Student: What kind of surface does this nanobody cover on its target, a bacterial SCP2 domain-containing protein?

The target sequence is: MAVDIQKLFNEEVPSKIAKNPDGAKAIGGKYQFDITGEGGGQWFLDLNAASAQAGNPGGADVTITISSTDFQKLYENPQANGMQLYFAGKLKFVGNQMLAMKLNKLFEL

The starting nanobody is: EVQLVESGGGLVQTGDSLRLSCAASGSDLSGLLLAWFRQAPGKQRELVARVDSAGTADYADFAKVRFTISRDTAKQTVYLQMSSLRPEDTAVYYCAVELVFGRYWGQGTQVTVSS

Here is the predicted structure of the unmutated complex.
């Protein structure tokens, strides 16, 4: 199933954080998502402050870069596609790799 | 494709030290977390330690004092130095490559600590 990336980051993620700000703060960290291509965009999550915003204000602990097309593959089946996308250079993590490991908890809020 | 091969396990006495090694082949692992897990008989597999590409490590509480994880990025090898071993450390020790989406596992190496 295709994911609406704009709705996911502009509506769903902020709603999850707002419904459980203590859970977001327990995850912690500052995450920059750079989704390239059509339907993509930039989003910054400050889980220490339980906040989310569009854009790139700077100061992220980790930056995740992926095209919108590859994000669809990743979102649909992260376990099947994540490592393949990473080794193909299509999914990039820059910064704190330990914080990146906590991203799955964000979607469990 | 990634293959992980553990070595260095064996039978040792209480108080001994062991160094486990895990060699990775097939792909560049420099951007991934490397980890050691262990599984004692009848128990769930549990994290021992993980280390990032910069050498920053995260340890389970039981491992913080007695175990040290390290990696050699050029050799694509991760190590677990275990000291002051106790019978409760008896387990199969597994090397792992970690990404947020999953793990690849080695076959494991048996460590047995006699009293």
């Amino acid at each position: 199933m295709a994911v609406d990336i704009q709705k996911l980051f502009n509506e769903e993620v902020p709603s999850k954080i707002a419904k459980n700000p203590d859970g977001a703060k327990a995850i912690g960290g500052k995450y920059q998502f750079d989704i390239t291509g059509e339907g993509g965009g930039q989003w910054f999550l400050d889980l220490n402050a339980a906040s989310a915003q569009a854009g790139n204000p700077g100061g992220a602990d980790v930056t995740i870069t992926i095209s919108s097309t590859d994000f669809q593959k990743l979102y649909e089946n992260p376990q099947a596609n994540g490592m393949q996308l990473y080794f193909a250079g299509k999914l990039k993590f820059v910064g704190n790799q330990m914080l990146a490991m906590k991203l799955n908890k964000l979607f469990e809020l | 494709e990634v293959q992980l091969v553990e070595s260095g396990g064996g039978l040792v006495q209480t108080g001994d030290s062991l160094r486990l090694s895990c060699a990775a082949s097939g792909s560049d692992l420099s951007g991934l977390l490397l980890a050691w897990f262990r599984q004692a008989p009848g128990k769930q597999r549990e994290l021992v330690a993980r280390v990032d590409s910069a050498g920053t490590a995260d340890y389970a509480d039981f491992a913080k004092v007695r175990f040290t994880i390290s990696r050699d990025t050029a050799k694509q090898t991760v190590y677990l130095q275990m000291s002051s071993l106790r019978p409760e450390d008896t387990a199969v020790y597994y090397c792992a490559v970690e990404l947020v989406f999953g793990r690849y596992w080695g076959q494991g190496t048996q460590v047995t600590v006699s009293s």

Tutor: It covers a mostly helical patch, rich in methionine, leucine and aromatic side chains, with some polar groups among them. All structures and binding effects here are inferred by computation, not observed in experiments. Residues are numbered sequentially along each chain, without an antibody numbering scheme.

Student: Each mutation is made in the binder and compared with the current lead, the best design so far. What does p.Leu33Met do?

Tutor: It is predicted to weaken binding. Leu33, in the binder's CDR1 loop, rests against the target's Gln97, Met98 and Met101, while the mutant cannot be placed reliably. Methionine is also hydrophobic, so leucine's branched, less flexible shape may be what matters.

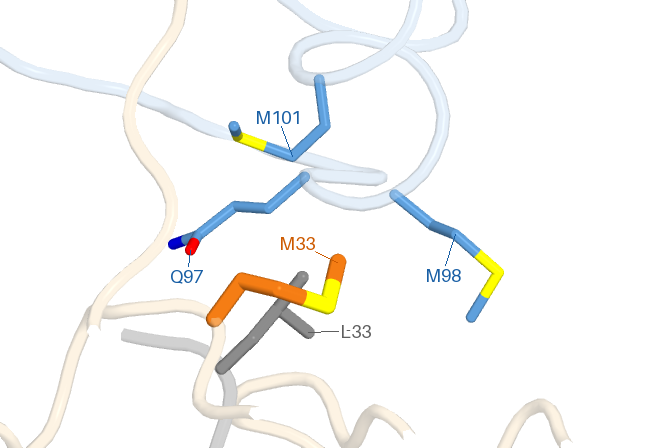
Binder mutation p.Leu33Met is shown with the old side chain in gray, the new one in orange, and target Gln97, Met98 and Met101 in blue. Here and below, any dashes link polar atoms that lie close in one sampled model; the text counts only contacts that most of the models share.

Student: How about p.Phe101Glu, in CDR3?

Tutor: The predicted effect is negative. The binder's phenylalanine sits among target Leu74, Pro78, Gly82 and Leu91. The mutant's position is uncertain, but a charged carboxylate would probably be costly to bury in such nonpolar surroundings.

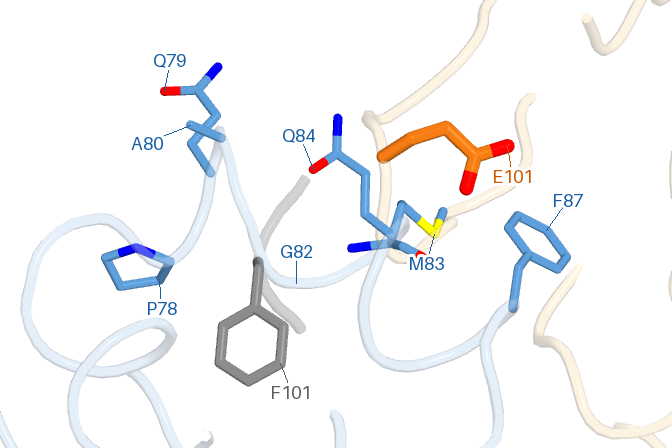
The p.Phe101Glu mutant is laid onto the earlier design's pose, near target residues including Pro78, Gly82 and Met83.

Student: And p.Val97Phe, in the same loop?

Tutor: That is predicted to impair binding. The binder's Val97 only grazes target Met83, and no dependable arrangement emerges with phenylalanine. A large ring might crowd the base of the loop, though the contacts do not establish that.

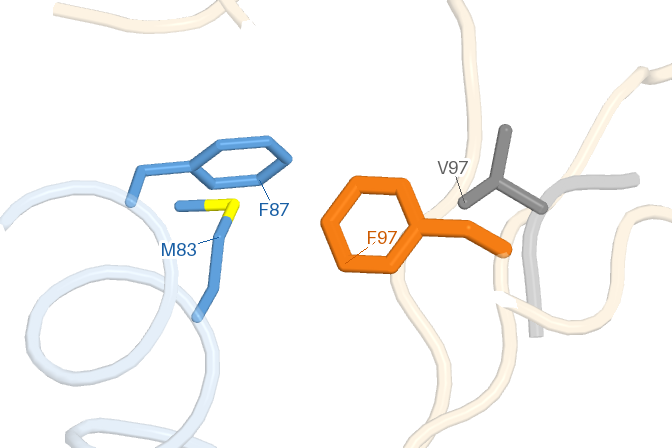
Binder mutation p.Val97Phe appears beside target Met83 and Phe87.

Student: What happens with p.Gly31Ile, in CDR1?

Tutor: It brings a predicted loss. The binder's Gly31 makes a backbone hydrogen bond to target Tyr86, and it is unclear how the mutant would sit. Isoleucine branches close to the backbone and may restrict a loop shape that glycine allows.

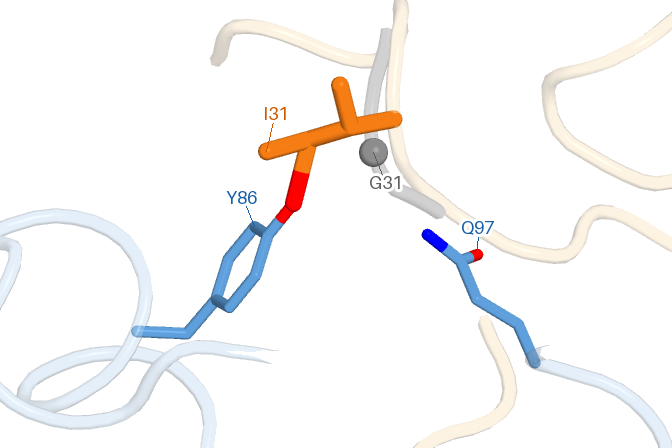
Target Tyr86 and Gln97 are drawn around binder mutation p.Gly31Ile.

Student: What about its neighbor, with p.Ser30Asn?

Tutor: This is predicted to strengthen binding, and the mutant becomes the current lead. The binder's Ser30 hardly reaches target Gln97, whereas Asn30 makes a backbone hydrogen bond to it. Since the bond involves backbone, asparagine may help by favoring a suitable local loop shape.

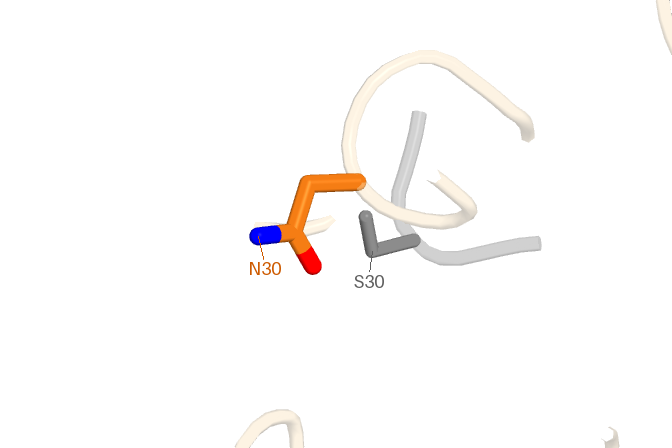
Binder mutation p.Ser30Asn is shown with no target residue near enough to be drawn.

Student: With Asn30 in place, how does p.Leu33Met fare?

Tutor: It is predicted to weaken binding greatly. Leucine still lies against target Gln97, Met98 and Met101 in the current lead, and methionine again leaves the complex poorly defined. The nearby asparagine does not rescue this substitution.

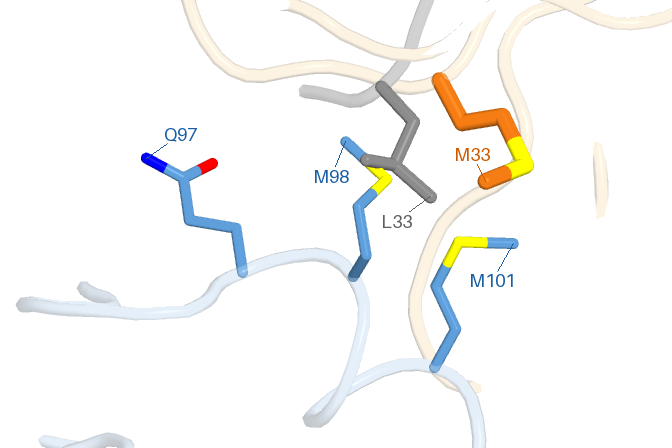
Binder mutation p.Leu33Met is seen with target Gln97, Met98 and Met101.

Student: What does p.Leu29Asp do, also in CDR1?

Tutor: The predicted effect is strongly negative. The binder's Leu29 leans on the ring of target Phe87, and the mutant has no trustworthy placement. Aspartate is shorter and charged, so it probably makes a poor partner for that aromatic surface.

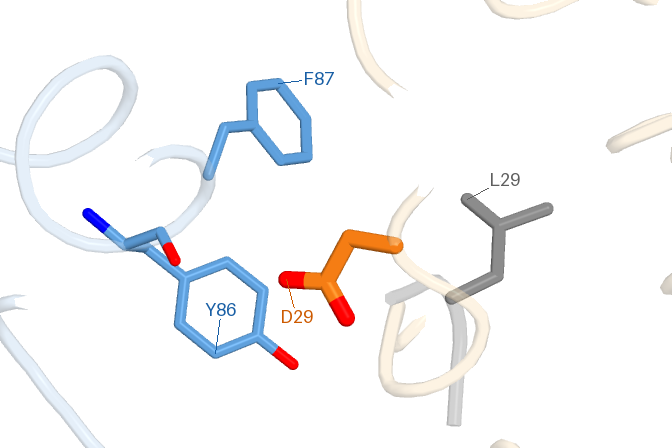
Binder mutation p.Leu29Asp is drawn near target Tyr86 and Phe87.

Student: And p.Val51Leu, in CDR2?

Tutor: It gives a large predicted loss. The binder's Val51 only brushes target Met98, and the mutant's binding geometry is unresolved. Such a marginal contact does not explain the result; perhaps leucine disturbs the nanobody's own packing beneath the loop.

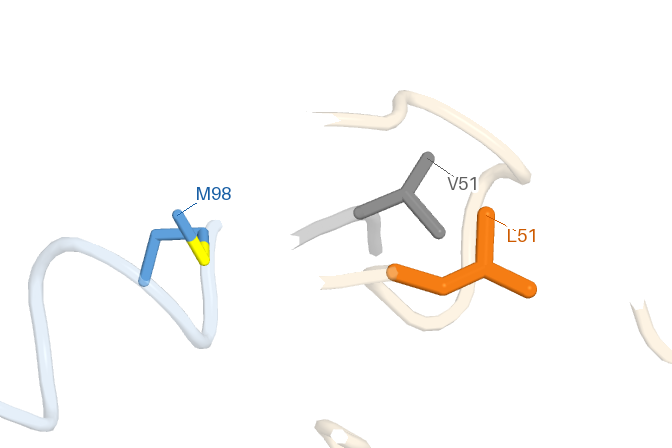
Binder mutation p.Val51Leu appears with target Met98.

Student: How does p.Leu33Pro turn out?

Tutor: It is predicted to be very damaging, and no reliable complex emerges. Proline probably cannot reproduce leucine's reach toward target Gln97, Met98 and Met101. It also constrains the backbone and removes an amide hydrogen, which could add to the cost.

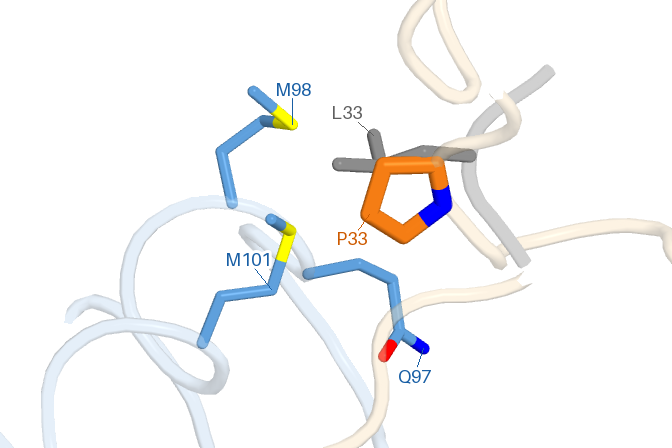
Target Gln97, Met98 and Met101 accompany binder mutation p.Leu33Pro.

Student: What about p.Leu32Ala, one position earlier?

Tutor: That is predicted to improve binding, so Ala32 joins Asn30 in the current lead. The binder's Leu32 touches target Tyr86 and Phe87. Alanine gives up Phe87 but stays against Tyr86 and adds a backbone hydrogen bond to it. Elsewhere, binder Ser27 gains a hydrogen bond to the backbone of target Phe87, and binder Val97 now meets that same residue. The smaller side chain may let the loops settle closer to the target.

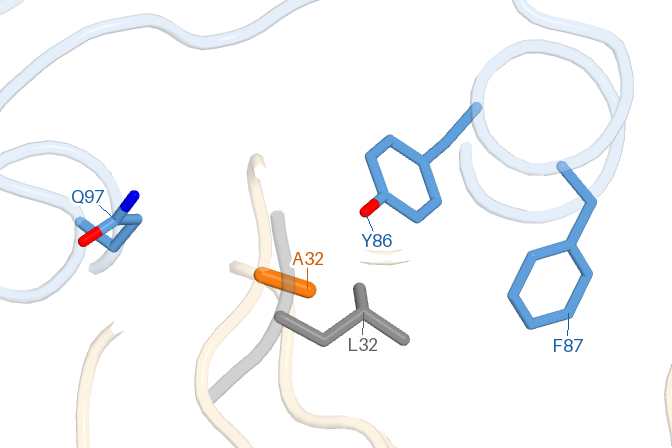
Binder mutation p.Leu32Ala is shown among target Tyr86, Phe87 and Gln97.

Student: Back in CDR3, what is the effect of p.Phe101Leu?

Tutor: It is predicted to impair binding severely. In the current lead, the binder's ring nestles among target Leu74, Pro78, Gly82, Leu91 and Phe93. The leucine mutant cannot be positioned with confidence. Hydrophobic character alone seems insufficient, and the site may need the size and flatness of a ring.

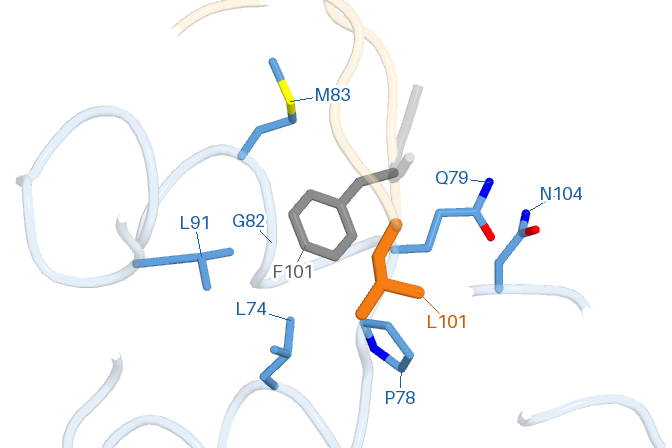
Binder mutation p.Phe101Leu is drawn with target residues including Leu74, Pro78, Gly82 and Leu91.

Student: And p.Gly31Asn?

Tutor: It is predicted to be tolerated, with binding about unchanged, so the current lead keeps glycine. A backbone hydrogen bond to target Tyr86 is exchanged for one to target Gln97. Asparagine adopts glycine-like backbone shapes more readily than isoleucine does, which could explain their different outcomes, although they enter different leads.

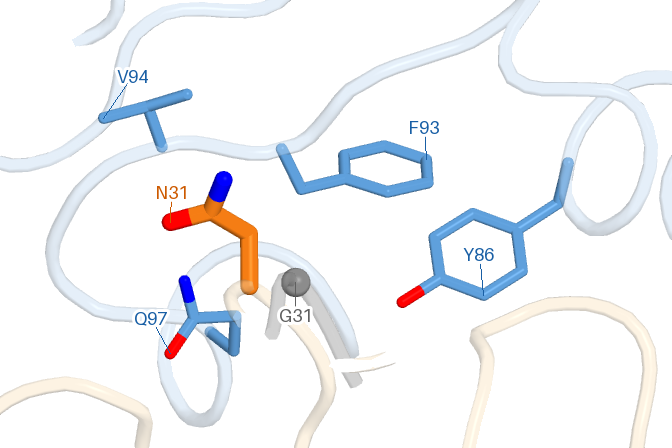
Binder mutation p.Gly31Asn appears with target Tyr86, Phe93, Val94 and Gln97.

Student: What does p.Phe101Trp do?

Tutor: It is predicted to weaken binding. Tryptophan keeps phenylalanine's contacts with target Leu74, Pro78, Gly82, Leu91 and Phe93, and also reaches Gln79, so the contacts alone do not explain the loss. Taken with glutamate and leucine, it suggests a site that fits phenylalanine closely and accepts a larger ring only at a cost.

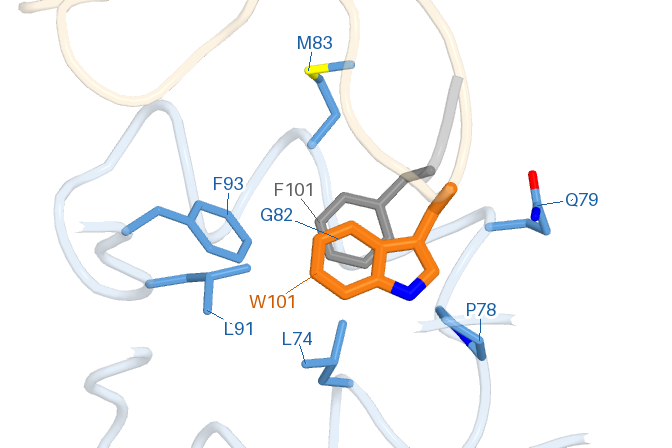
Binder mutation p.Phe101Trp is shown with target residues including Leu74, Pro78, Gln79 and Phe93.

Student: How about p.Tyr104Ile, at the end of CDR3?

Tutor: The predicted effect is negative. In the current lead, binder Tyr104 lies against target Phe87. Isoleucine touches both Phe87 and Met83 on the target, and binder Phe101 also gains contact with Met83. Those additions leave the loss unexplained, though an aromatic ring may be the better partner for Phe87 here.

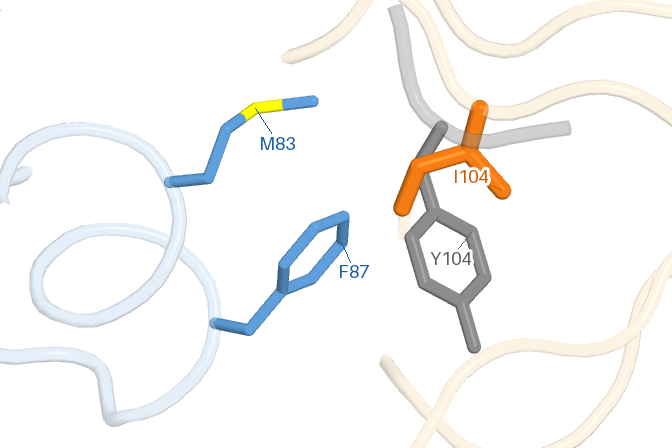
Target Met83 and Phe87 are drawn beside binder mutation p.Tyr104Ile.

Student: What happens with p.Glu98Tyr, in the same loop?

Tutor: There is a large predicted loss. The binder's Glu98 touches target Met101; tyrosine adds target Met98, but the nanobody shifts. Binder Val2 and Asn30 gain backbone hydrogen bonds to target Gln84 and Tyr86, respectively, and binder Ala24 meets target Phe87. Meanwhile, binder Leu29 leaves target Phe87, binder Leu33 leaves target Met101, and binder Gly31 loses its bond to target Tyr86. Making room for the ring seems to cost more than the new contacts return.

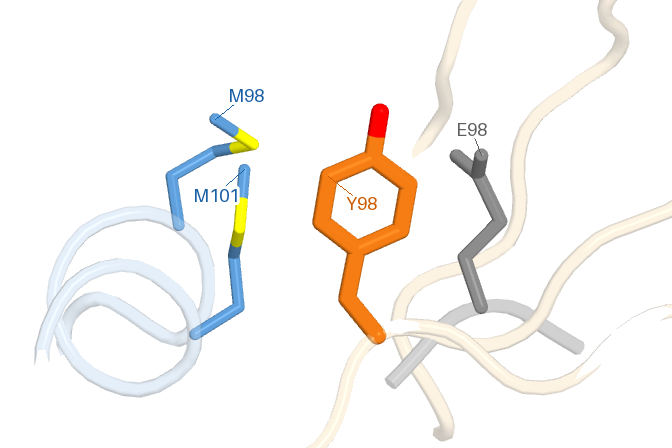
Binder mutation p.Glu98Tyr is seen with target Met98 and Met101.

Student: And p.Val100Tyr, also in CDR3?

Tutor: It is predicted to strengthen binding greatly, and Tyr100 enters the current lead. Valine contacts target Met101 and Asn104; tyrosine keeps both and extends to target Phe93 and Leu103. Next door, binder Phe101 trades its contact with target Phe93 for one with Met83. The tyrosine ring probably covers hydrophobic surface that valine is too short to reach.

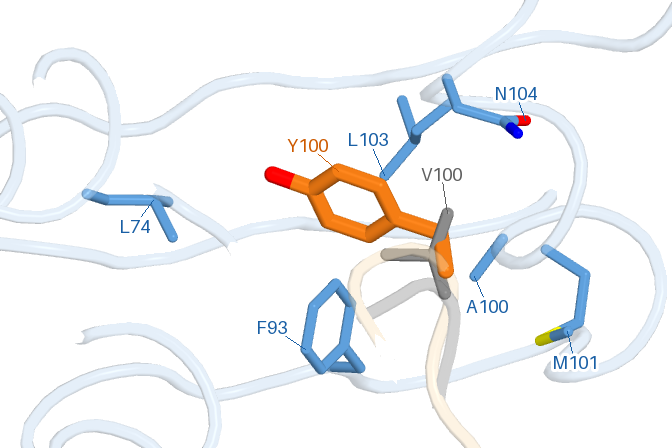
Binder mutation p.Val100Tyr is shown with target residues including Phe93, Met101, Leu103 and Asn104.

Student: What does p.Leu33Gln do?

Tutor: It is predicted to be highly damaging. Leucine's fit against target Gln97, Met98 and Met101 gives way to an uncertain complex. A polar amide probably suits those methionines poorly, and since methionine and proline also fare badly at this binder position, both shape and hydrophobicity seem to count.

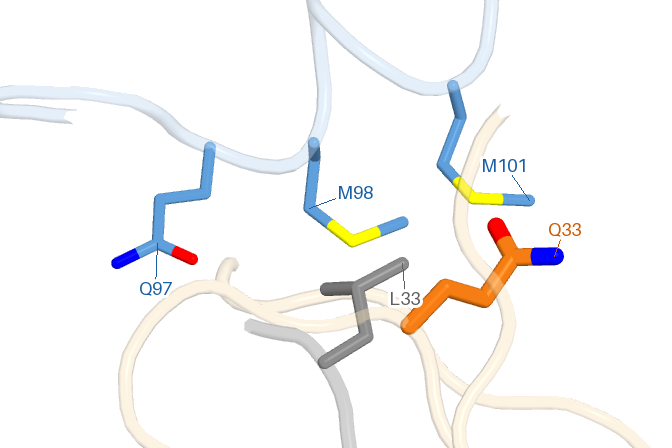
Binder mutation p.Leu33Gln appears alongside target Gln97, Met98 and Met101.

Student: Which design comes out best overall?

Tutor: The one carrying p.Ser30Asn, p.Leu32Ala and p.Val100Tyr. It shows a large predicted gain over the starting nanobody, and its interface is modelled with confidence.

Its sequence is: EVQLVESGGGLVQTGDSLRLSCAASGSDLNGALLAWFRQAPGKQRELVARVDSAGTADYADFAKVRFTISRDTAKQTVYLQMSSLRPEDTAVYYCAVELYFGRYWGQGTQVTVSS

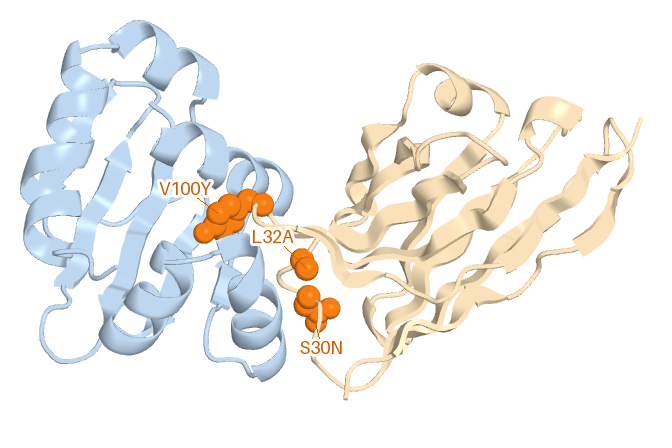
The whole final complex shows the target in pale blue and the binder in pale orange, with side chains that differ from the start as orange spheres.

Student: So what does this target want from a binder?

Tutor: The predictions favor neighboring aromatic residues in CDR3. Binder Tyr100 reaches target Phe93, Met101, Leu103 and Asn104, while binder Phe101 fits among target Leu74, Pro78, Gly82, Met83 and Leu91. They also favor keeping the ring of binder Tyr104 beside target Met83 and Phe87.

In CDR1, they favor leucine at position 29 against target Phe87, and at position 33 against target Gln97, Met98 and Met101. Between those leucines, Asn30 and the small Gly31 and Ala32 support backbone hydrogen bonds to target Gln97 and Tyr86, with asparagine also tolerated at 31. The binder's Val2, Arg50, Asp52, Ser53 and Leu99 make contacts too, but no mutant tests their preferences.

The predictions disfavor negative charge at binder positions 29 and 101, leucine or tryptophan in place of Phe101, and methionine, proline or glutamine in place of Leu33. They also argue against isoleucine at 31 or 104, and against the bulkier replacements at 51, 97 and 98. A larger side chain appears to help where it reaches hydrophobic target surface while leaving the rest of the nanobody in place.